# Substitutions in a nanobody directed at the UPF0235 protein SUTH_00263

The target was the bacterial UPF0235 protein SUTH_00263.

Target sequence: MTWLTADDQGVTLRLHIQPGAKKTEAVGLHGEALKIRLAAPPVDGKANACLIAFLADRLGVARAAVSLVSGESSRAKRVRVCGVDRTSVAGAFPIHH

Starting nanobody, numbered sequentially along the chain: EVQLLESGGGLVQPGGSLRLSCAASGFTISNNNMYWVRQAPGKGPEWVSTIFKDDNSTYYADSVKGRFTISRDNSKNTLYLQMNSLRAEDTAVYYCAKRGAYLSKSSPKYRGQGTLVTVSS

The predicted pose of the binder on its target:
Amino acid sequence: MTWLTADDQGVTLRLHIQPGAKKTEAVGLHGEALKIRLAAPPVDGKANACLIAFLADRLGVARAAVSLVSGESSRAKRVRVCGVDRTSVAGAFPIHH
Amino acid sequence: EVQLLESGGGLVQPGGSLRLSCAASGFTISNNNMYWVRQAPGKGPEWVSTIFKDDNSTYYADSVKGRFTISRDNSKNTLYLQMNSLRAEDTAVYYCAKRGAYLSKSSPKYRGQGTLVTVSS
């Protein structure tokens, strides 16, 4: 998975974000990134909050375990999630091609 | 306290079927994304299947798709894995897991002790 880097503490996700969608969902790949549609307006503060909530819920961690590493005002984002591993992420974002 | 107890494993011939059960206590299965994970001897853990809480949608690893079915009975707070057309490469210890923990690390509050499935002639 090109969009996922894992270590002993957690994972780092490479994401492509599409705000303004009808529902929040992971929808496959955009290049080497995991594409996520967000049911939030294309205002960075609201879209970023929606993304963090979605990831925390899917991965079963507190929102504090999810932090935006880069791309705060960009559709191309890197997100760090502590307390999960590669197997957890595979199960939470099952991507069928 | 959260507990998960897997059962239903055993020795089965190739082509056979087994149904695994996972009895949960300390939390409600229907309020959680639930997973099956397996670990073959000498291998790392492998995700097998997910059932999502919000819409009950189900997903499978390519290696088991079409052969395995995840389901749950909310009245019994129990998760199931129906395994059909079993192959030698399905031999593993199978774990059910609550989402959000290290599924491959020792964190026993998020997965059970597992049930052994052996597929052999």

All structures and changes in binding described here came from computational prediction and assessment of interfaces, and none was measured.

## 1. Lys109→Pro

Replacing Lys109 with proline in the nanobody's CDR3 gave a mutant that ranked lower than the starting design. The lysine had made no stable contact with the target, yet the mutant could not be placed reliably. The contacts did not explain this, and the lysine was kept.

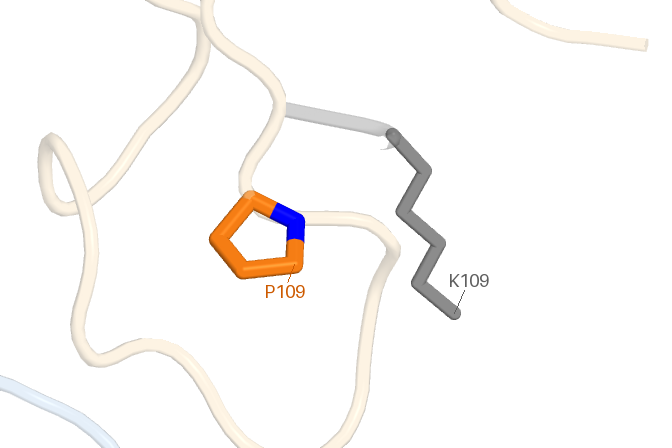
Lys109→Pro overlaid on the earlier pose, with the old side chain gray and the new one orange; target residues, blue in other close-ups, are too distant to appear. The close-ups each come from a single predicted structure, whose polar contacts are dashed; some don't hold up in repeat predictions, and the text doesn't count them.

## 2. Gly100→Phe

The CDR3 mutant Gly100→Phe underperformed the starting design in silico by a wide margin. Gly100 had only grazed target Leu59, and with phenylalanine no dependable binding mode was predicted. There was probably too little room for a ring, or the loop needed the backbone freedom of glycine.

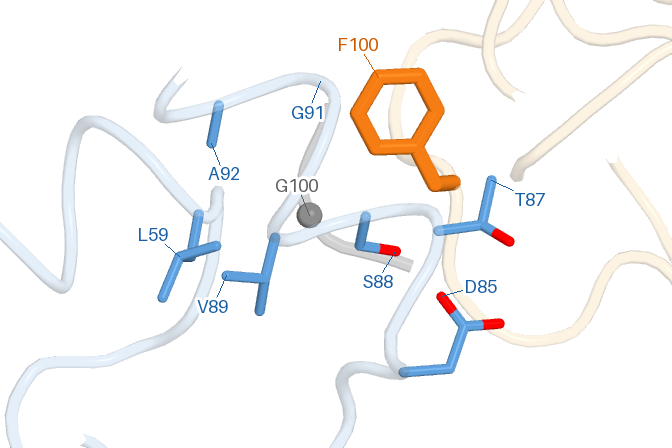
Gly100→Phe overlaid on the earlier pose, with target residues including Leu59, Ser88, Gly91 and Ala92.

## 3. Tyr102→Phe and Ser104→Gln

With Tyr102→Phe and Ser104→Gln in CDR3, the modelled interface deteriorated relative to the start. Tyr102 had rested against target Gly83 and Val84, whereas phenylalanine lay against target Thr87 and Ser88. Glutamine did not retain the hydrogen bond from Ser104 to target Asp85, and nanobody Leu103 lost contact with target Thr87. Either substitution could have been responsible, and neither was kept.

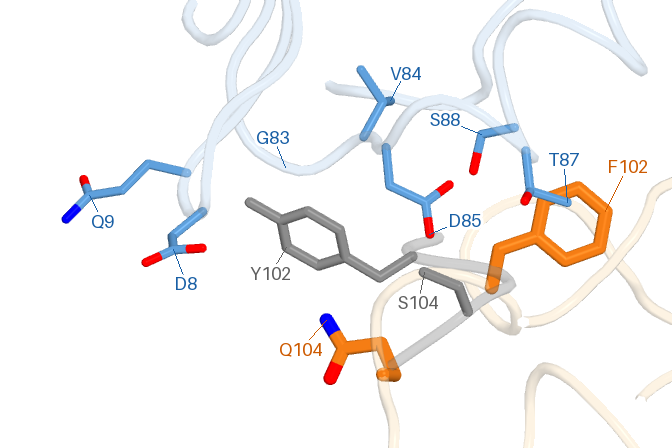
Tyr102→Phe and Ser104→Gln, with target residues including Gly83, Val84, Asp85, Thr87 and Ser88.

## 4. Tyr102→Ser and Leu103→Arg

The mutant combining Tyr102→Ser and Leu103→Arg ranked far below the starting design. Tyr102 had covered target Gly83 and Val84, while Leu103 had lain against target Thr87 and Ser88, with a backbone hydrogen bond to the latter. The mutant's placement was uncertain, perhaps because a small polar residue and a charged one were poor replacements for two largely nonpolar side chains.

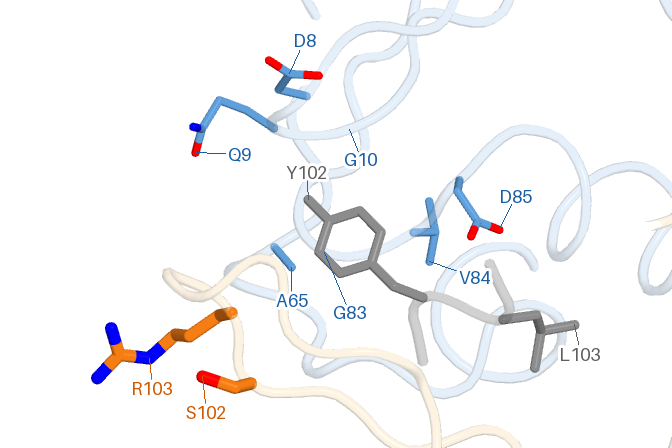
Tyr102→Ser and Leu103→Arg overlaid on the earlier pose, with target residues including Gly83, Val84 and Asp85.

## 5. Arg99→Met and Ala101→Phe

Together, Arg99→Met and Ala101→Phe in CDR3 improved the modelled interface, giving the best design so far. Arg99 had contacted target Gly60, whereas methionine settled against target Leu59, Gly91 and Ala92. Ala101 had brushed target Leu59, Gly83 and Ser88, but phenylalanine found no lasting partner.

Elsewhere in the nanobody, Asn33 gained a hydrogen bond to the backbone of target Arg58, Phe52 reached target Ala92, and Tyr35 moved its packing from target Gly91 to Ser88. A flexible, uncharged methionine plausibly suited this nonpolar helical patch better than arginine, although the two substitutions were not tested separately.

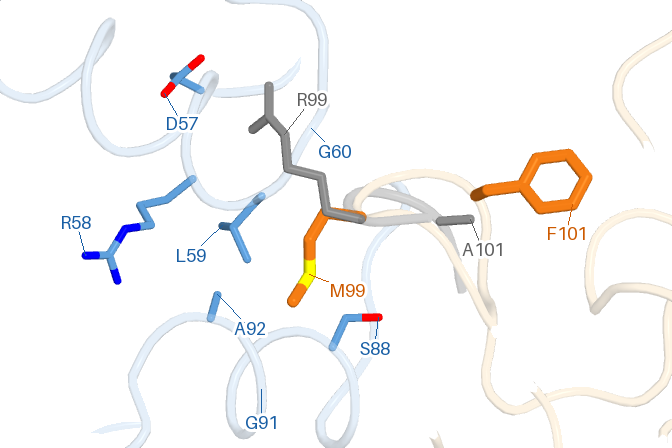
Arg99→Met and Ala101→Phe, with target residues including Leu59, Gly60, Gly91 and Ala92.

## 6. Phe52→Gly and Gly100→Gln

Pairing Phe52→Gly in CDR2 with Gly100→Gln in CDR3 produced a mutant that ranked far lower than the best design so far. Phe52 had spanned target Arg58, Ala92 and Pro94, and Gly100 had shared a backbone hydrogen bond with target Leu59. No convincing complex was predicted for the mutant, which could have reflected loss of the ring, crowding at position 100, or both.

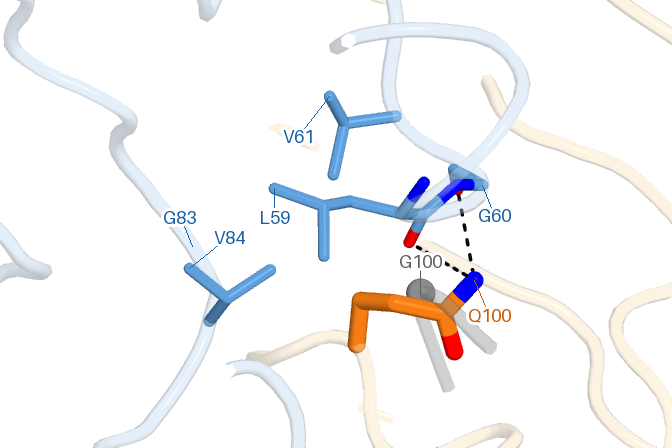
Gly100→Gln, with target Leu59, Gly60, Val61, Gly83 and Val84.

## 7. Pro108→Arg

The CDR3 mutant Pro108→Arg outperformed the best design so far in silico and replaced it. Neither residue engaged the target consistently, but nanobody framework residue Pro45 gained contact with target Thr87. The benefit was presumably indirect, perhaps because removing proline allowed the loop to relax.

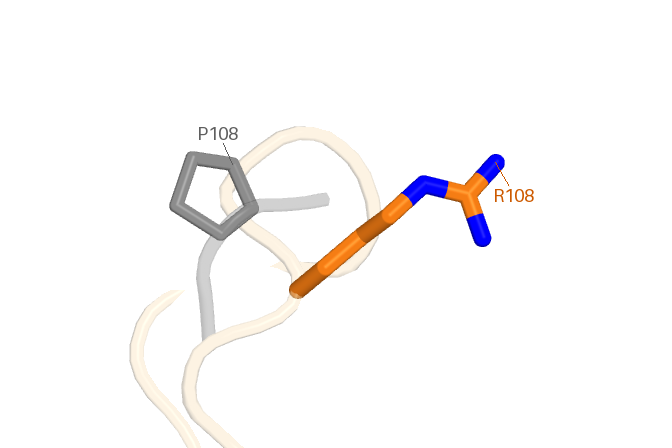
Pro108→Arg, with the earlier nanobody overlaid on the new pose and no target residue near enough to draw.

## 8. Tyr59→Trp

Tyr59→Trp in CDR2 ranked lower than the best design so far. Tyrosine had lain against target Pro94, and tryptophan reached target His96 as well. However, packing was lost between nanobody Pro45 and target Thr87, and between nanobody Thr50 and target Gly91. The larger ring may have gained local contact at the expense of the wider fit.

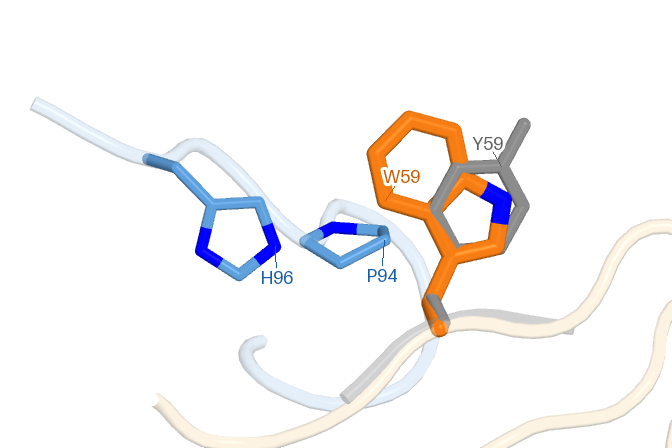
Tyr59→Trp, with target Pro94 and His96.

## 9. Thr50→His

The modelled interface deteriorated sharply with Thr50→His in CDR2. Threonine had both touched target Gly91 and hydrogen-bonded to its backbone, whereas the mutant had no well-defined position on the target. An imidazole ring was probably too bulky for so close an approach to the helix.

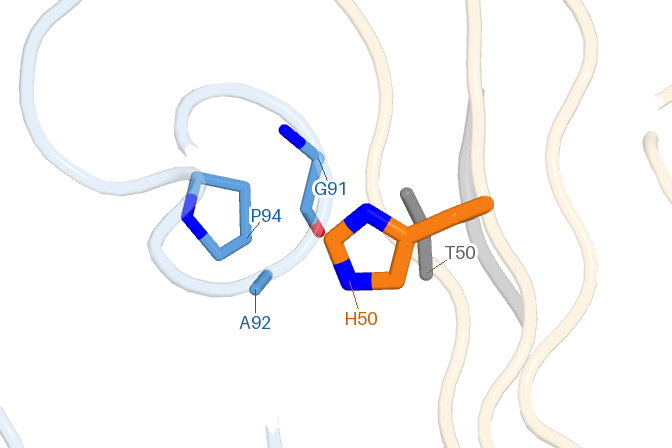
Thr50→His overlaid on the earlier pose, with target Gly91, Ala92 and Pro94.

## 10. Lys109→Pro

Introduced into the design carrying Met99, Phe101 and Arg108, Lys109→Pro ranked higher and was carried forward. Neither lysine nor proline held a contact with the target, so the contacts offered no explanation. Because the same substitution had been unfavorable in the starting design, its effect appeared to depend on the surrounding loop, possibly on whether position 108 was also proline.

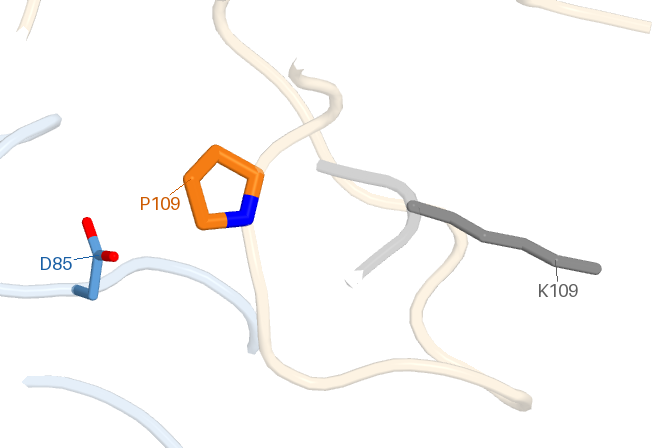
Lys109→Pro, with the earlier nanobody overlaid on the new pose and target Asp85 shown.

## 11. Thr50→Val

Thr50→Val greatly underperformed the best design so far in silico. Valine resembles threonine in size and branching but lacks the hydroxyl needed to bond to the backbone of target Gly91, and the mutant could not be positioned with confidence. This suggested that a compact shape alone was insufficient here.

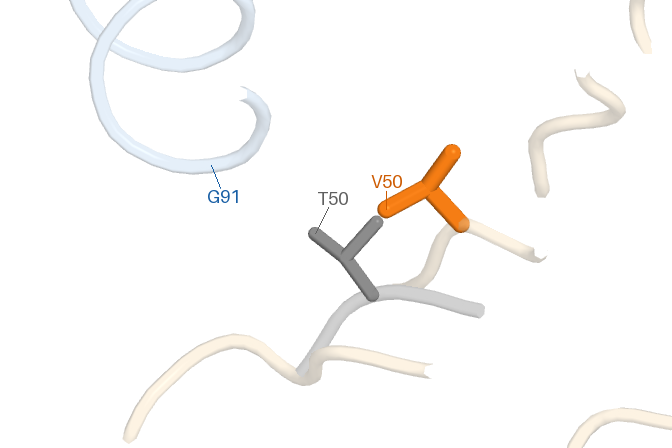
Thr50→Val, with target Gly91.

## 12. Thr50→Tyr

With Thr50→Tyr, the mutant ranked far below the best design so far. Tyrosine lay against target Gly91 and Ala92 and hydrogen-bonded to the backbone of target Ser88 instead of Gly91. The nanobody shifted: its Tyr102 gained contact with target Ser88, but its Trp47 left target Pro94 and its Met99 left target Gly91 and Ala92. Taken with histidine and valine, this implied that position 50 needed both small size and a hydroxyl.

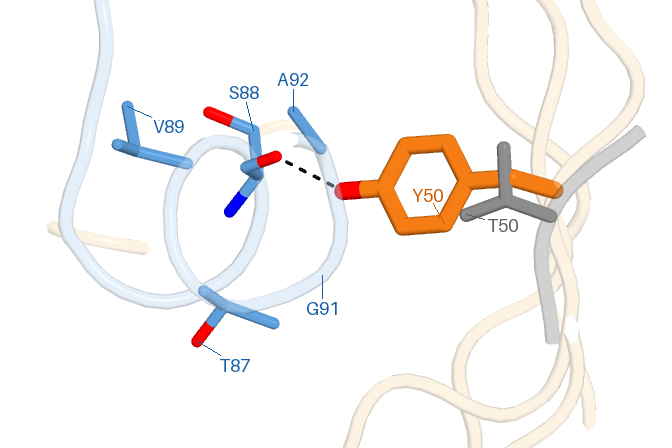
Thr50→Tyr, with target Thr87, Ser88, Val89, Gly91 and Ala92.

## 13. Phe52→Met and Met99→Leu

A large deterioration of the modelled interface followed Phe52→Met and Met99→Leu. Of the three target residues under Phe52, methionine retained only Pro94. Met99 had fitted against target Leu59, Ser88, Gly91 and Ala92, while leucine merely skimmed Ser88 and Ala92. The nanobody moved, losing its Asn33 hydrogen bond and its Pro45 contact. Both replacements were hydrophobic, so shape probably mattered at one or both sites.

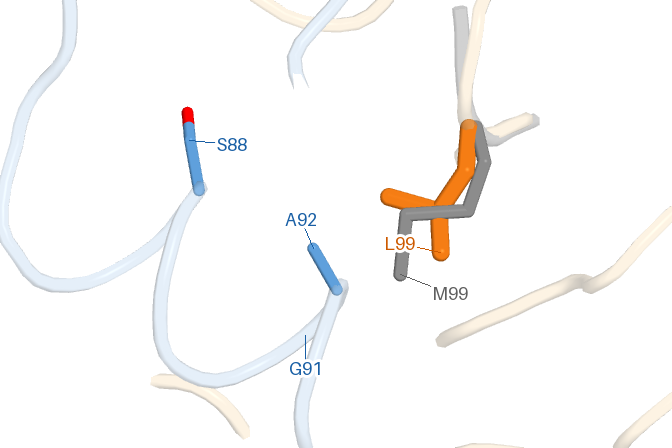
Met99→Leu, with the earlier nanobody overlaid on the new pose and target Ser88, Gly91 and Ala92 shown.

## 14. Tyr35→Glu and Asp54→Pro

The mutant bearing Tyr35→Glu in CDR1 and Asp54→Pro in CDR2 ranked much lower than the best design so far. Tyr35 had leaned on target Ser88, and Asp54 had sat near the like charge of target Asp57. No reliable arrangement emerged for the mutant. Any relief of repulsion was apparently outweighed by exchanging a ring for a charge, by constraining the CDR2 backbone, or by both.

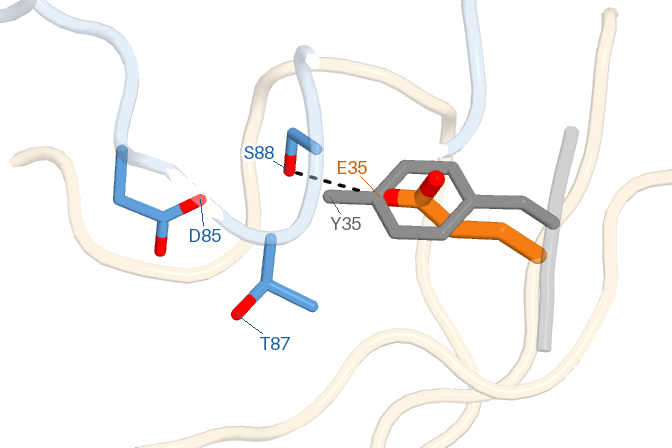
Tyr35→Glu, with target Asp85, Thr87 and Ser88.

## 15. Gly100→Gln

On its own, Gly100→Gln underperformed severely in silico. The backbone hydrogen bond to target Leu59 disappeared, and glutamine made only glancing contact with target Gly60. Nanobody Asn33 lost its bond to target Arg58, and nanobody Met99 parted from target Leu59 and Ser88. A new hydrogen bond from nanobody Tyr35 to target Ser88 and a salt bridge from nanobody Arg111 to target Asp85 did not compensate. As with phenylalanine, a side chain here seemed to hinder the loop's close approach.

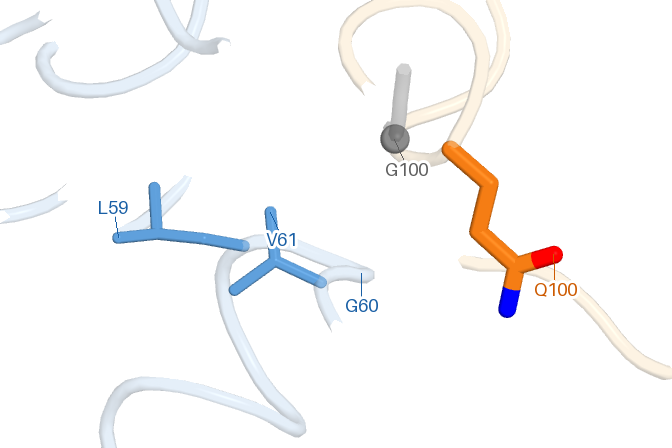
Gly100→Gln, with target Leu59, Gly60 and Val61.

## 16. Phe101→Gly and Pro109→Tyr

Combining Phe101→Gly and Pro109→Tyr in CDR3 left the mutant ranked far beneath the best design so far. Neither outgoing residue had a persistent target contact. Gly101 formed a backbone hydrogen bond with target Gly60, and Tyr109 lightly touched target Asp85 and Ser88. The nanobody was displaced, however: its Tyr35 slid from target Ser88 to Gly91, its Asn33 lost the bond to target Arg58, and its Thr50 lost packing against target Gly91. Phe101, Pro109 or both may therefore have supported the loop's conformation.

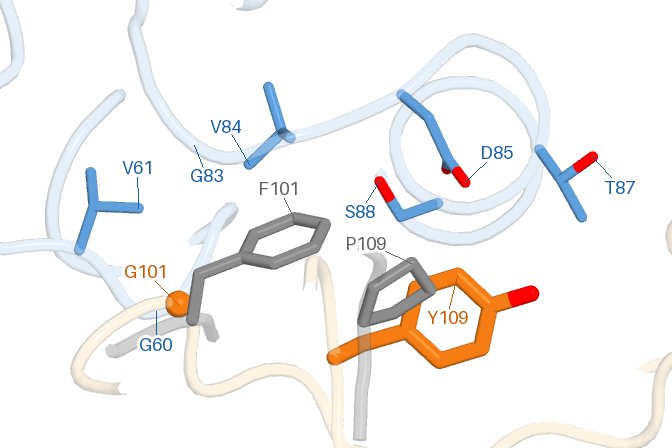
Phe101→Gly and Pro109→Tyr, with target residues including Gly60, Asp85 and Ser88.

## The final design and what the target favored

The best design overall carried Arg99→Met, Ala101→Phe, Pro108→Arg and Lys109→Pro, all in CDR3. It ranked far above the start, and its interface was predicted with confidence.

Final sequence: EVQLLESGGGLVQPGGSLRLSCAASGFTISNNNMYWVRQAPGKGPEWVSTIFKDDNSTYYADSVKGRFTISRDNSKNTLYLQMNSLRAEDTAVYYCAKMGFYLSKSSRPYRGQGTLVTVSS

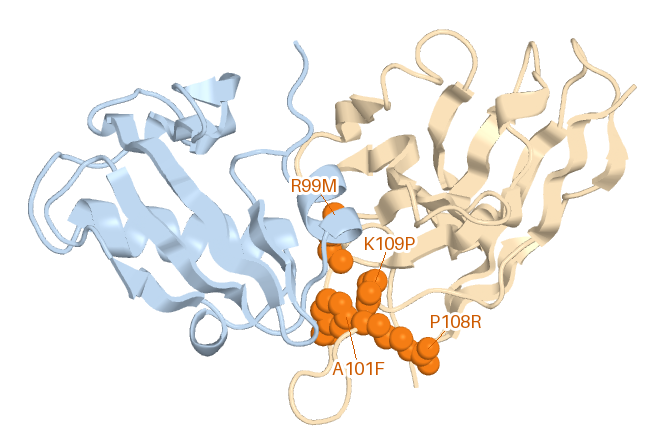
The final complex, with the target pale blue, the nanobody pale orange and side chains that differ from the start as orange spheres.

The predictions favored close, largely nonpolar packing on the target's helices and the adjoining loop. Methionine at nanobody position 99 covered target Leu59, Ser88, Gly91 and Ala92. The nanobody's aromatic residues extended this surface, with Tyr35 on target Ser88 and with Trp47, Phe52 and Tyr59 around target Pro94. Hydrogen bonds to the target backbone came from Asn33, from a small hydroxyl-bearing threonine at position 50 and from glycine at position 100.

Other contacts were present but were not probed by substitution. Nanobody Lys53 formed a salt bridge with target Asp57, nanobody Val37 and Pro45 met target Thr87, and nanobody Asp62 hydrogen-bonded to target His97.

The predictions argued against adding a side chain at position 100, enlarging Thr50 or removing its hydroxyl, and enlarging Tyr59 to tryptophan. Replacing Tyr35, Phe52 or Met99 was also disfavored, although that evidence came only from double mutants. Away from direct contact, they favored arginine at position 108 followed by proline at 109, a proline that had been unfavorable in the original loop.